# Nanobody design against Photobacterium TusB

The target is the sulfurtransferase complex subunit TusB from Photobacterium.

Target sequence: MLHIFTRSPFQSQAFSDAAAIISKNDSILLIQDAVIAATVEKSPIFQFHDAGVKIYLLAEDIVARGLQGKLRVDVNVVDYKGFVGLTVDNEAQMKWA

Starting nanobody, numbered sequentially along its chain: QVQLQESGGGLEQPGGSLRLSCATSGVIFGIFYIGWYRQAPGKQRELVATFWSDGITNYADFVEGRFTISRDNAKNTVYLQMNGLRPEDTAVYYCHANLMVDDSGFYNNYWGQGTQVTVSS

Predicted starting complex, target first:
């Protein structure tokens, strides 16, 4: 399962809500304002990263927000081609708003 | 039941043009994106172009500005305008969409059966 997040952890409880559902075999993709979650010290995504969940970020949303070089978690940065690939490689996606 | 139907393939000369169409049918609650892949004999399937629900478009590097993806929102139809065709563009072109087909919040992948594009050498 691919879980797609679109909102900042400062604007949404989606990461907390998803914590009960996301398993170690799932993947996470951060797009839009959700990419901010990878740039903060006490990010809610650390629990998923520590559990071995694969975490991806859309490069264009990092660039659009001036966040290059500010990532605090070892995550996989993808472009739009990689984004499409993730949705193809996973049988289903859930989009958290 | 959602179905994707491609049309517009055929035989063309180098430098010529074709317009591919992908019509979607069935009940659709949401569209994440619709786009095109291609697969030449003996090669892996490769992404050509994507039209996102917010209007963003993306193209593979090999397109080099020759193809344009567009959508007719009234008809749920996506087009691939292919100009400057080259022999290396010869492939089966597949419509691909990531769609929510019920009110569940889940998106899934849907594929057409493909349309042959042949550019003479």
């Amino acid at each position: 399962m691919l879980h797609i997040f679109t909102r900042s952890p400062f604007q949404s409880q989606a990461f907390s809500d998803a914590a009960a559902i996301i398993s170690k075999n799932d993947s996470i993709l951060l797009i839009q304002d959700a990419v901010i979650a990878a740039t903060v010290e006490k990010s809610p995504i650390f629990q998923f990263h520590d559990a071995g969940v694969k975490i991806y970020l859309l490069a264009e949303d990092i660039v659009a927000r001036g966040l290059q070089g500010k990532l605090r978690v070892d995550v996989n940065v993808v472009d739009y081609k990689g984004f499409v690939g993730l949705t193809v490689d996973n049988e289903a996606q859930m989009k958290w708003a | 039941q959602v179905q994707l139907q491609e049309s517009g393939g055929g035989l063309e000369q180098p430098g010529g043009s074709l317009r591919l169409s992908c019509a979607t049918s069935g009940v659709i609650f949401g569209i994440f994106y619709i786009g095109w892949y291609r697969q030449a004999p003996g090669k892996q399937r490769e992404l050509v172009a994507t039209f996102w629900s917010d209007g963003i478009t993306n193209y593979a590097d090999f397109v080099e500005g020759r193809f344009t993806i567009s959508r007719d929102n009234a008809k749920n139809t996506v087009y691939l305008q292919m100009n400057g065709l080259r022999p290396e563009d010869t492939a089966v072109y597949y419509c691909h969409a990531n769609l929510m087909v019920d009110d569940s919040g889940f998106y899934n992948n849907y594929w057409g059966q493909g349309t042959q594009v042949t550019v003479s050498s």

Every structure and outcome here is a computational prediction, with no laboratory measurement behind it.

## Asn58 to Tyr

Q: The nanobody's Asn58, in CDR2, rests against the target's helical Tyr80. What happens if it becomes Tyr?

A: The replacement is predicted to boost binding, and this candidate becomes the working design. Tyr58 keeps Tyr80 and also reaches the target's Lys81, probably because a broad ring can cover both side chains. Elsewhere, the nanobody's Gly105 gains a backbone hydrogen bond with the target's Lys95.

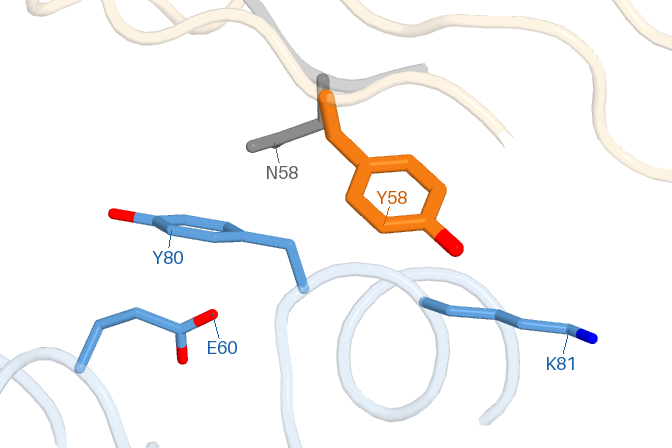
Asn58 to Tyr near Glu60, Tyr80 and Lys81, with the old side chain gray, the new one orange and target residues blue. Only one of the repeated predictions is pictured each time, with dashes for its possible hydrogen bonds; a bond that most other predictions lack is treated as absent in the text.

## Tyr33 to Asn, Asn109 to Met

Q: Tyr33, in CDR1, packs against the target's Val84 and Thr87 and hydrogen-bonds to Thr87. Asn109, in CDR3, hydrogen-bonds to Thr87's backbone. How do Asn33 and Met109 fare together?

A: They bring a predicted loss and are dropped. The nanobody docks differently, with Asn33 making no lasting contact and Met109 touching the target's Asp74. Giving up both holds on Thr87 may explain the shift.

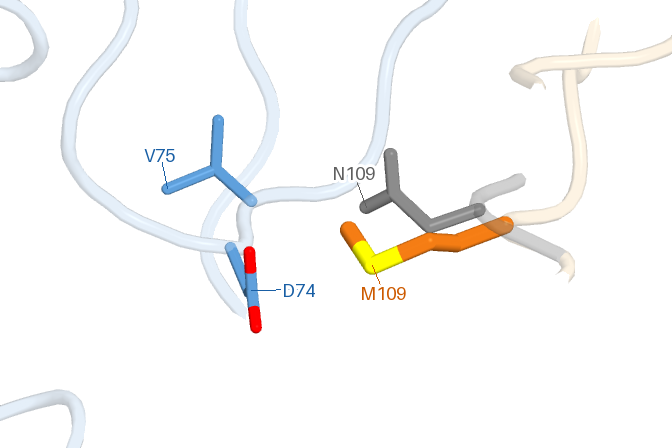
Asn109 to Met near target Asp74 and Val75, with the old binder laid onto the new pose.

## Tyr33 to Pro, Phe106 to Gly

Q: Tyr33 lies on the target's Val84 and Thr87, and Phe106, in CDR3, on its Met1 and Met94. What if they become Pro and Gly, respectively?

A: The predicted loss is large, and no reliable complex emerges. Both aromatic rings disappear, while proline restricts the backbone and glycine loosens it. Either replacement could be responsible, and neither is kept.

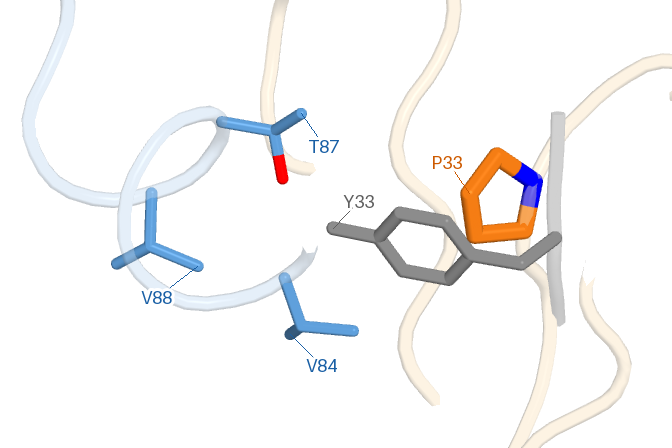
Tyr33 to Pro, laid onto the earlier pose, near target Val84, Thr87 and Val88.

## Ile56 to Ala

Q: Ile56, in CDR2, touches the target's Tyr80. What does trimming it to Ala do?

A: Predicted binding is about the same. Ala56 still touches Tyr80, which suggests that a methyl group suffices here. The working design keeps Ile56.

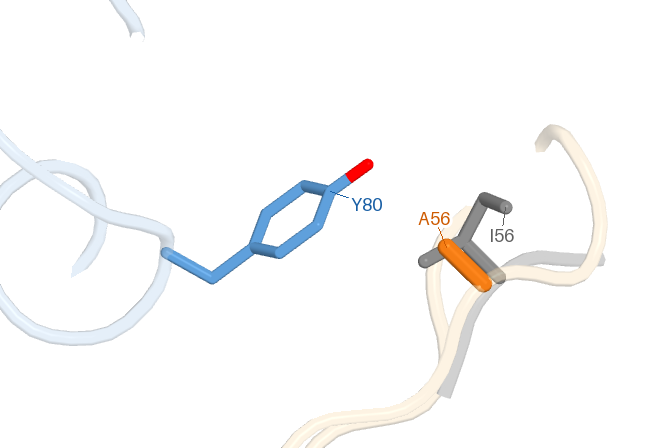
Ile56 to Ala beside target Tyr80.

## Tyr33 to Thr, Tyr58 to Arg

Q: Tyr33 meets the target's Val84 and Thr87, while Tyr58 covers its Tyr80 and Lys81. How does a candidate with Thr33 and Arg58 compare?

A: It is predicted to diminish binding sharply and is set aside. The model cannot place it reliably. Threonine may be too short to fill the ring's space, and arginine would bring positive charge near Lys81, but the two effects cannot be separated.

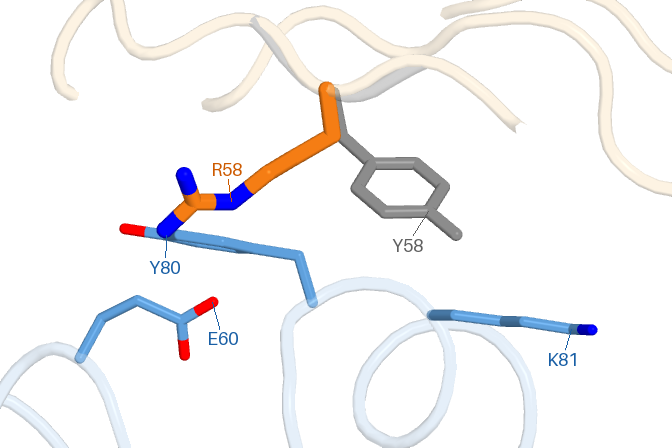
Tyr58 to Arg, laid onto the earlier pose, near target Glu60, Tyr80 and Lys81.

## Tyr107 to Leu

Q: Tyr107, in CDR3, pairs backbone to backbone with Gln93 on a target strand and leans on its Lys95. What follows from Leu here?

A: A predicted gain follows, and Leu107 joins the working design. It retains both interactions and adds packing against Gln93, while the nanobody's Phe32 trades the target's Ile4 for Ile31. A compact, branched side chain may fit this strand more snugly than a ring.

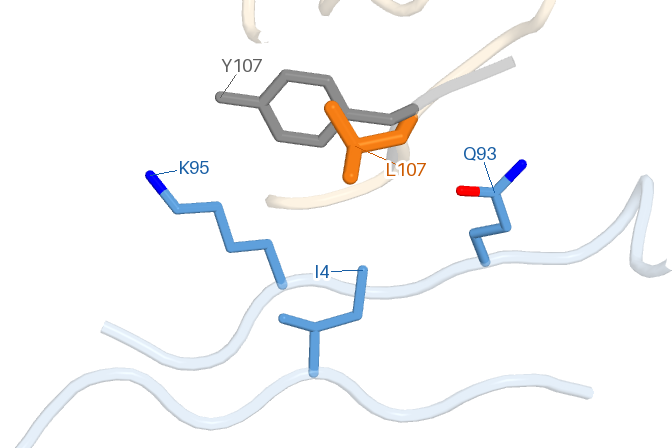
Tyr107 to Leu among target Ile4, Gln93 and Lys95.

## Tyr33 to Met, Leu107 to Lys

Q: Tyr33 sits on the target's Val84 and Thr87, and Leu107 on its Gln93 and Lys95. What about Met at 33 with Lys at 107?

A: Predicted binding falls steeply, leaving no dependable docking, so both are discarded. Flexible methionine may be a poor stand-in for a flat ring, and Lys107 could repel Lys95. The pairing leaves the cause open.

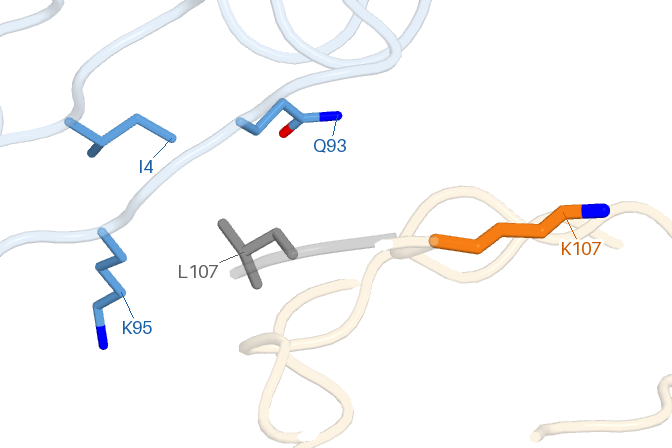
Leu107 to Lys, laid onto the earlier pose, near target Ile4, Gln93 and Lys95.

## Tyr58 to Gly

Q: Tyr58 spans the target's Tyr80 and Lys81. What is the effect of Gly, with no side chain?

A: The result is a large predicted loss. Gly58 holds no steady contact, although the nanobody's Phe32 returns to the target's Ile4. Since this replacement comes alone, it suggests that packing from position 58 matters considerably. Tyr58 stays.

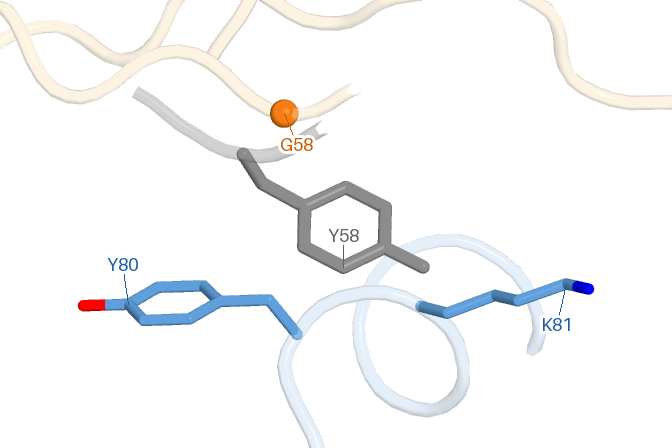
Tyr58 to Gly beside target Tyr80 and Lys81.

## Val101 to Thr

Q: Val101, in CDR3, has no persistent contact with the target. Does Thr change anything?

A: Predicted binding is essentially unchanged. Thr101 makes no lasting contact either, and a similarly shaped side chain away from the target probably has little to alter. Val101 remains.

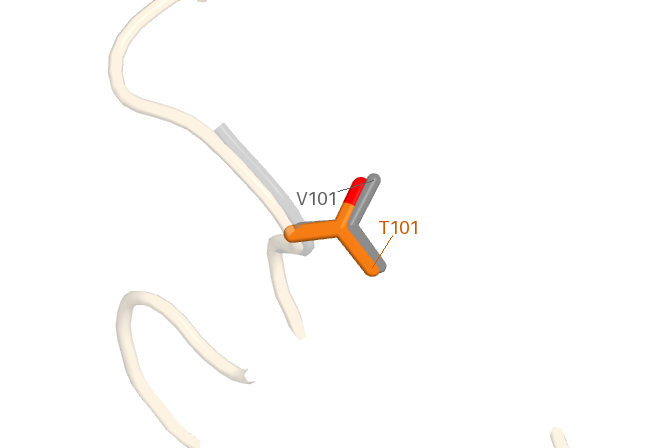
Val101 to Thr, with no target residue close enough to draw.

## Asn109 to Tyr

Q: Asn109 hydrogen-bonds to the backbone of the target's Thr87. How does Tyr do in its place?

A: Tyr109 is predicted to diminish binding greatly and is not adopted. No trustworthy arrangement of the complex appears. Tyrosine can donate a hydrogen bond, but its hydroxyl lies much farther out than asparagine's amide, so it probably cannot reproduce this one.

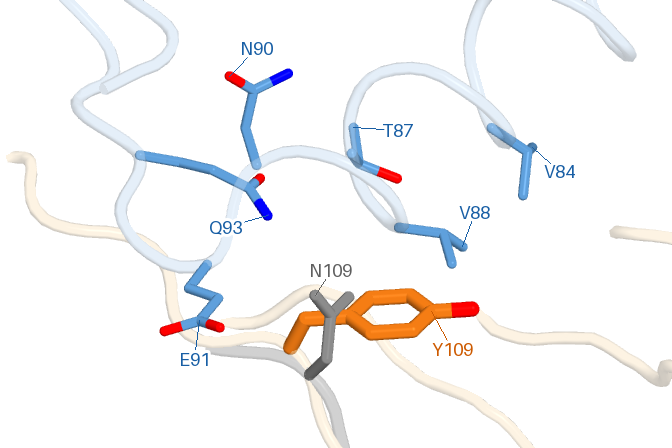
Asn109 to Tyr near target Thr87, Val88, Asn90, Glu91 and Gln93.

## Tyr33 to Phe, Leu107 to Tyr

Q: Tyr33 packs against the target's Val84 and Thr87, hydrogen-bonding to the latter, and Leu107 lies along its Gln93 and Lys95. What do Phe33 and a return to Tyr107 yield?

A: They yield a predicted loss, and the working design stands. Phe33 keeps the packing without the hydrogen bond. Tyr107 keeps its backbone bond and Lys95 but no longer packs against Gln93. The nanobody's Trp111 also leaves the target's Val88, while Phe32 regains Ile4. Reversing the earlier gain at 107 is a plausible cause, though this pair alone cannot establish it.

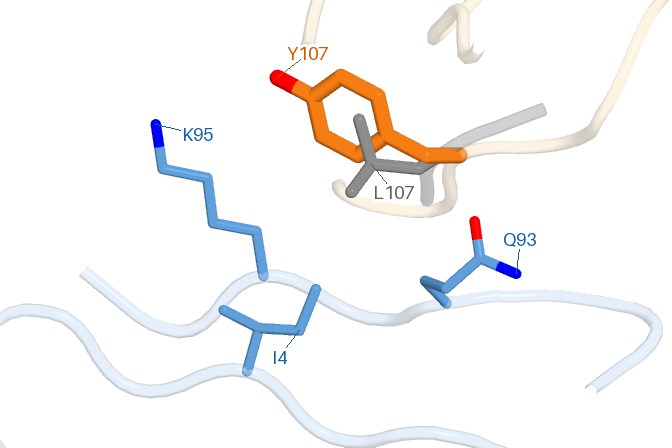
Leu107 to Tyr among target Ile4, Gln93 and Lys95.

## Phe106 to Gln

Q: Phe106 nestles against the target's Met1 and Met94. What happens with polar Gln?

A: The prediction hardly moves, and Phe106 is retained. Gln106 only grazes the target's Gln93 and Met94, so the ring's packing seems dispensable. That shifts suspicion toward Pro33 in the earlier Pro33 and Gly106 candidate, although glycine could have its own cost.

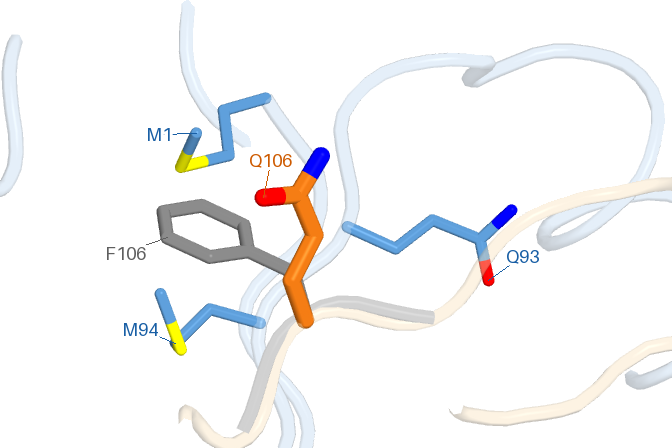
Phe106 to Gln near target Met1, Gln93 and Met94.

## Asn109 to Leu

Q: Asn109 reaches the backbone of the target's Thr87. How does Leu, similar in size but nonpolar, compare?

A: It produces a heavy predicted loss and is dropped. Leu109 packs against the target's Val88, and the nanobody's Phe32 touches Ile4 again, but the bond to Thr87 is gone. Hydrophobic contact apparently cannot make up for it.

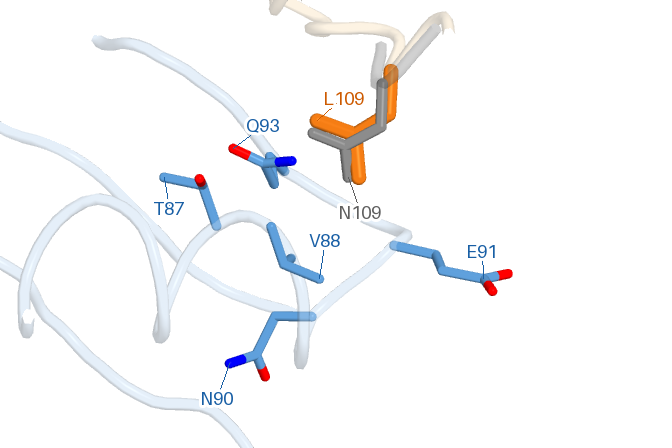
Asn109 to Leu near target Thr87, Val88 and Gln93.

## Tyr33 to Phe

Q: Tyr33 lies on the target's Val84 and Thr87 and hydrogen-bonds to Thr87. What does Phe do by itself?

A: Predicted binding holds level, and the working design keeps Tyr33. Phe33 loses the hydrogen bond but covers the same residues, so the ring seems to matter more than the hydroxyl. This also points to Tyr107 as the source of the loss when those two replacements came together.

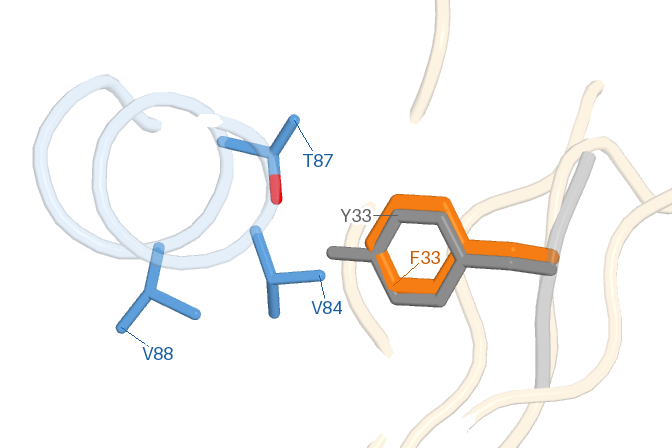
Tyr33 to Phe beside target Val84, Thr87 and Val88.

## Trp52 to Glu, Phe106 to Leu

Q: Trp52, in CDR2, contacts the target's Tyr80, Phe83 and Val84, and Phe106 its Met1 and Met94. What comes of Glu52 with Leu106?

A: The pair is predicted to diminish binding severely, gives no credible complex and is discarded. Because position 106 tolerates Gln, Glu52 is the likelier cause: it would put a charge against a hydrophobic patch. Neither replacement is tested alone, however.

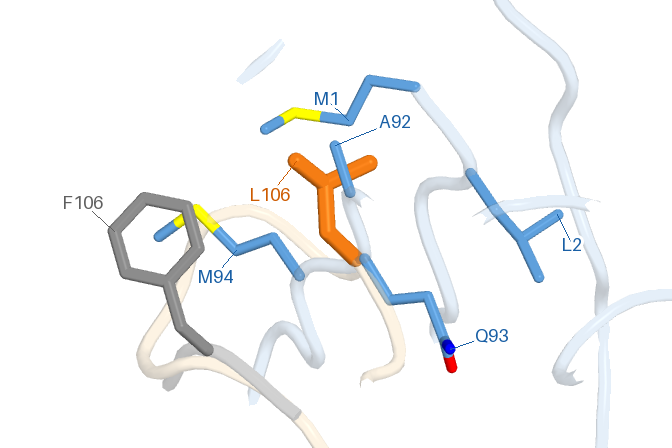
Phe106 to Leu, laid onto the earlier pose, near target Met1, Gln93 and Met94.

## Asn109 to Asp

Q: Asn109 bonds to the backbone of the target's Thr87. What about Asp, nearly identical in shape but negatively charged?

A: A large predicted loss results, so Asn109 stays. Asp109 hydrogen-bonds to the target's Gln93 instead of Thr87. Asparagine likely donates its bond to a backbone carbonyl, which a carboxylate cannot do.

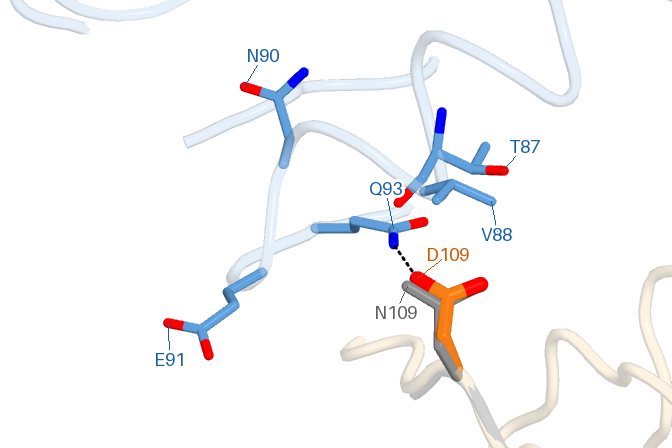
Asn109 to Asp near target Thr87, Glu91 and Gln93.

## Asn109 to Lys

Q: How does positively charged Lys fare in place of Asn109, the partner of the target's Thr87 backbone?

A: Predicted binding drops markedly, the docking becomes uncertain, and the candidate is set aside. Lysine is a donor, but a long, charged and flexible one. Taken together, the replacements at 109 suggest a need for a short, neutral donor.

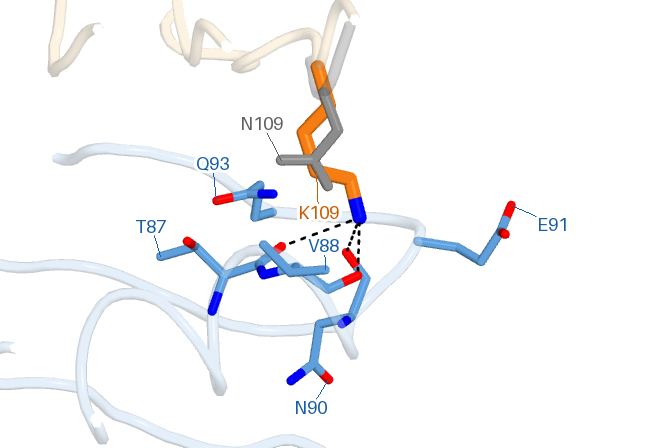
Asn109 to Lys near target Thr87, Glu91 and Gln93.

## Tyr58 to Arg, Ser104 to Asn

Q: Tyr58 covers the target's Tyr80 and Lys81, while Ser104, in CDR3, just brushes its Met94. What do Arg58 and Asn104 bring?

A: They bring a predicted loss, and neither is carried forward. Arg58 keeps Tyr80 but loses Lys81, and Asn104 still only brushes Met94. The nanobody's Tyr37, Leu47 and Ile56 lose the target's Val84, Lys81 and Tyr80, respectively, while Phe32 regains Ile4. Repulsion between Arg58 and Lys81 could explain this loosening along the helix, though Asn104 may contribute.

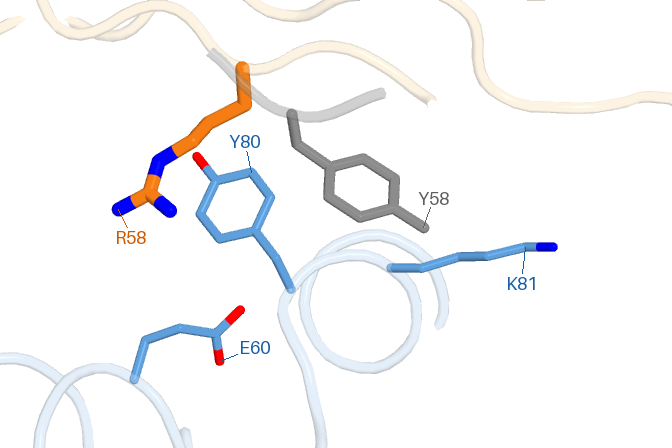
Tyr58 to Arg near target Glu60, Tyr80 and Lys81.

## Phe32 to Asn, Tyr58 to Trp

Q: Phe32, in CDR1, packs against the target's Ile31, Phe83 and Lys95, and Tyr58 against its Tyr80 and Lys81. How do Asn32 and Trp58 perform together?

A: They are predicted to boost binding, and both enter the working design. Asn32 only skims Phe83 and Thr87, while Trp58 keeps Tyr80 and Lys81. The nanobody's His96 and Asn98 gain packing against the target's Val88 and Thr87, respectively. A broader ring at 58 may cover the helix better, or a smaller residue at 32 may let CDR3 settle closer. Neither can be credited separately.

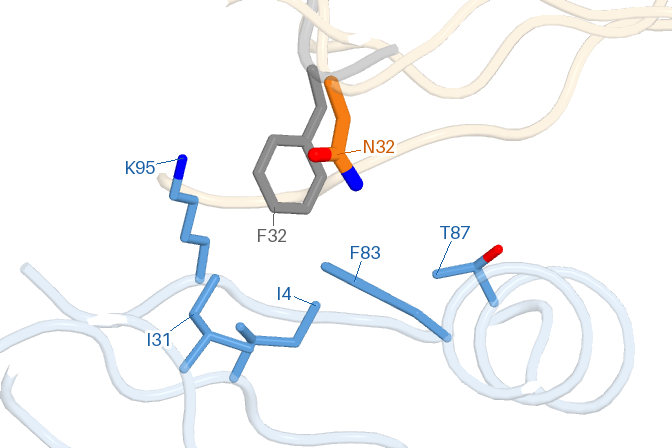
Phe32 to Asn near target Ile4, Ile31, Phe83, Thr87 and Lys95.

## What TusB wants from a binder

The best design carries Phe32 to Asn, Asn58 to Trp and Tyr107 to Leu. It has a confidently modelled interface and a large predicted gain over the start.

Final sequence: QVQLQESGGGLEQPGGSLRLSCATSGVIFGINYIGWYRQAPGKQRELVATFWSDGITWYADFVEGRFTISRDNAKNTVYLQMNGLRPEDTAVYYCHANLMVDDSGFLNNYWGQGTQVTVSS

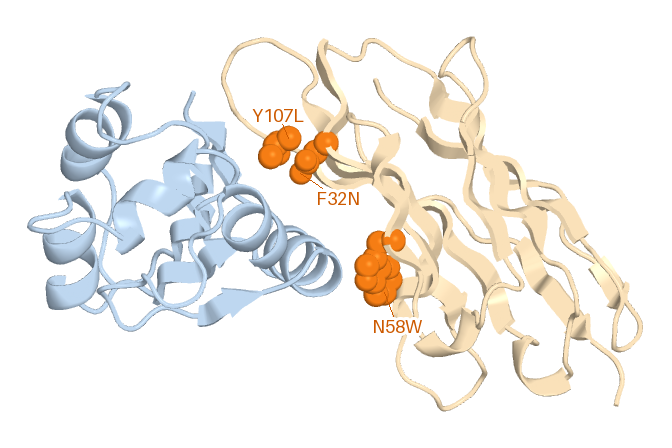
The final complex, with the target pale blue, the nanobody pale orange and side chains that differ from the start as orange spheres.

Along the target's helical surface, from Tyr80 to Val88, the predictions favor aromatic cover: Tyr or Phe at nanobody position 33, Tyr or Trp at 58, and probably the original Trp52. Framework residues Tyr37, Leu47 and Trp111 add packing, though they are never varied. At the backbone of the target's Thr87, the favored partner is Asn109, as every alternative tried comes with a predicted loss.

Along the target's strand, from Gln93 to Lys95, the models favor backbone pairing through the nanobody's Gly105 and Leu107, with Leu preferred over Tyr. Positions 56, 101 and 106 tolerate Ala, Thr and Gln, respectively, and Asn32 is accepted alongside Trp58.

The predictions argue against replacing Asn109 or stripping the side chain from 58. Less firmly, since the evidence comes from paired replacements, they disfavor losing the ring at 33, placing an acid at 52, or putting positive charge at 58 or 107 beside the target's lysines.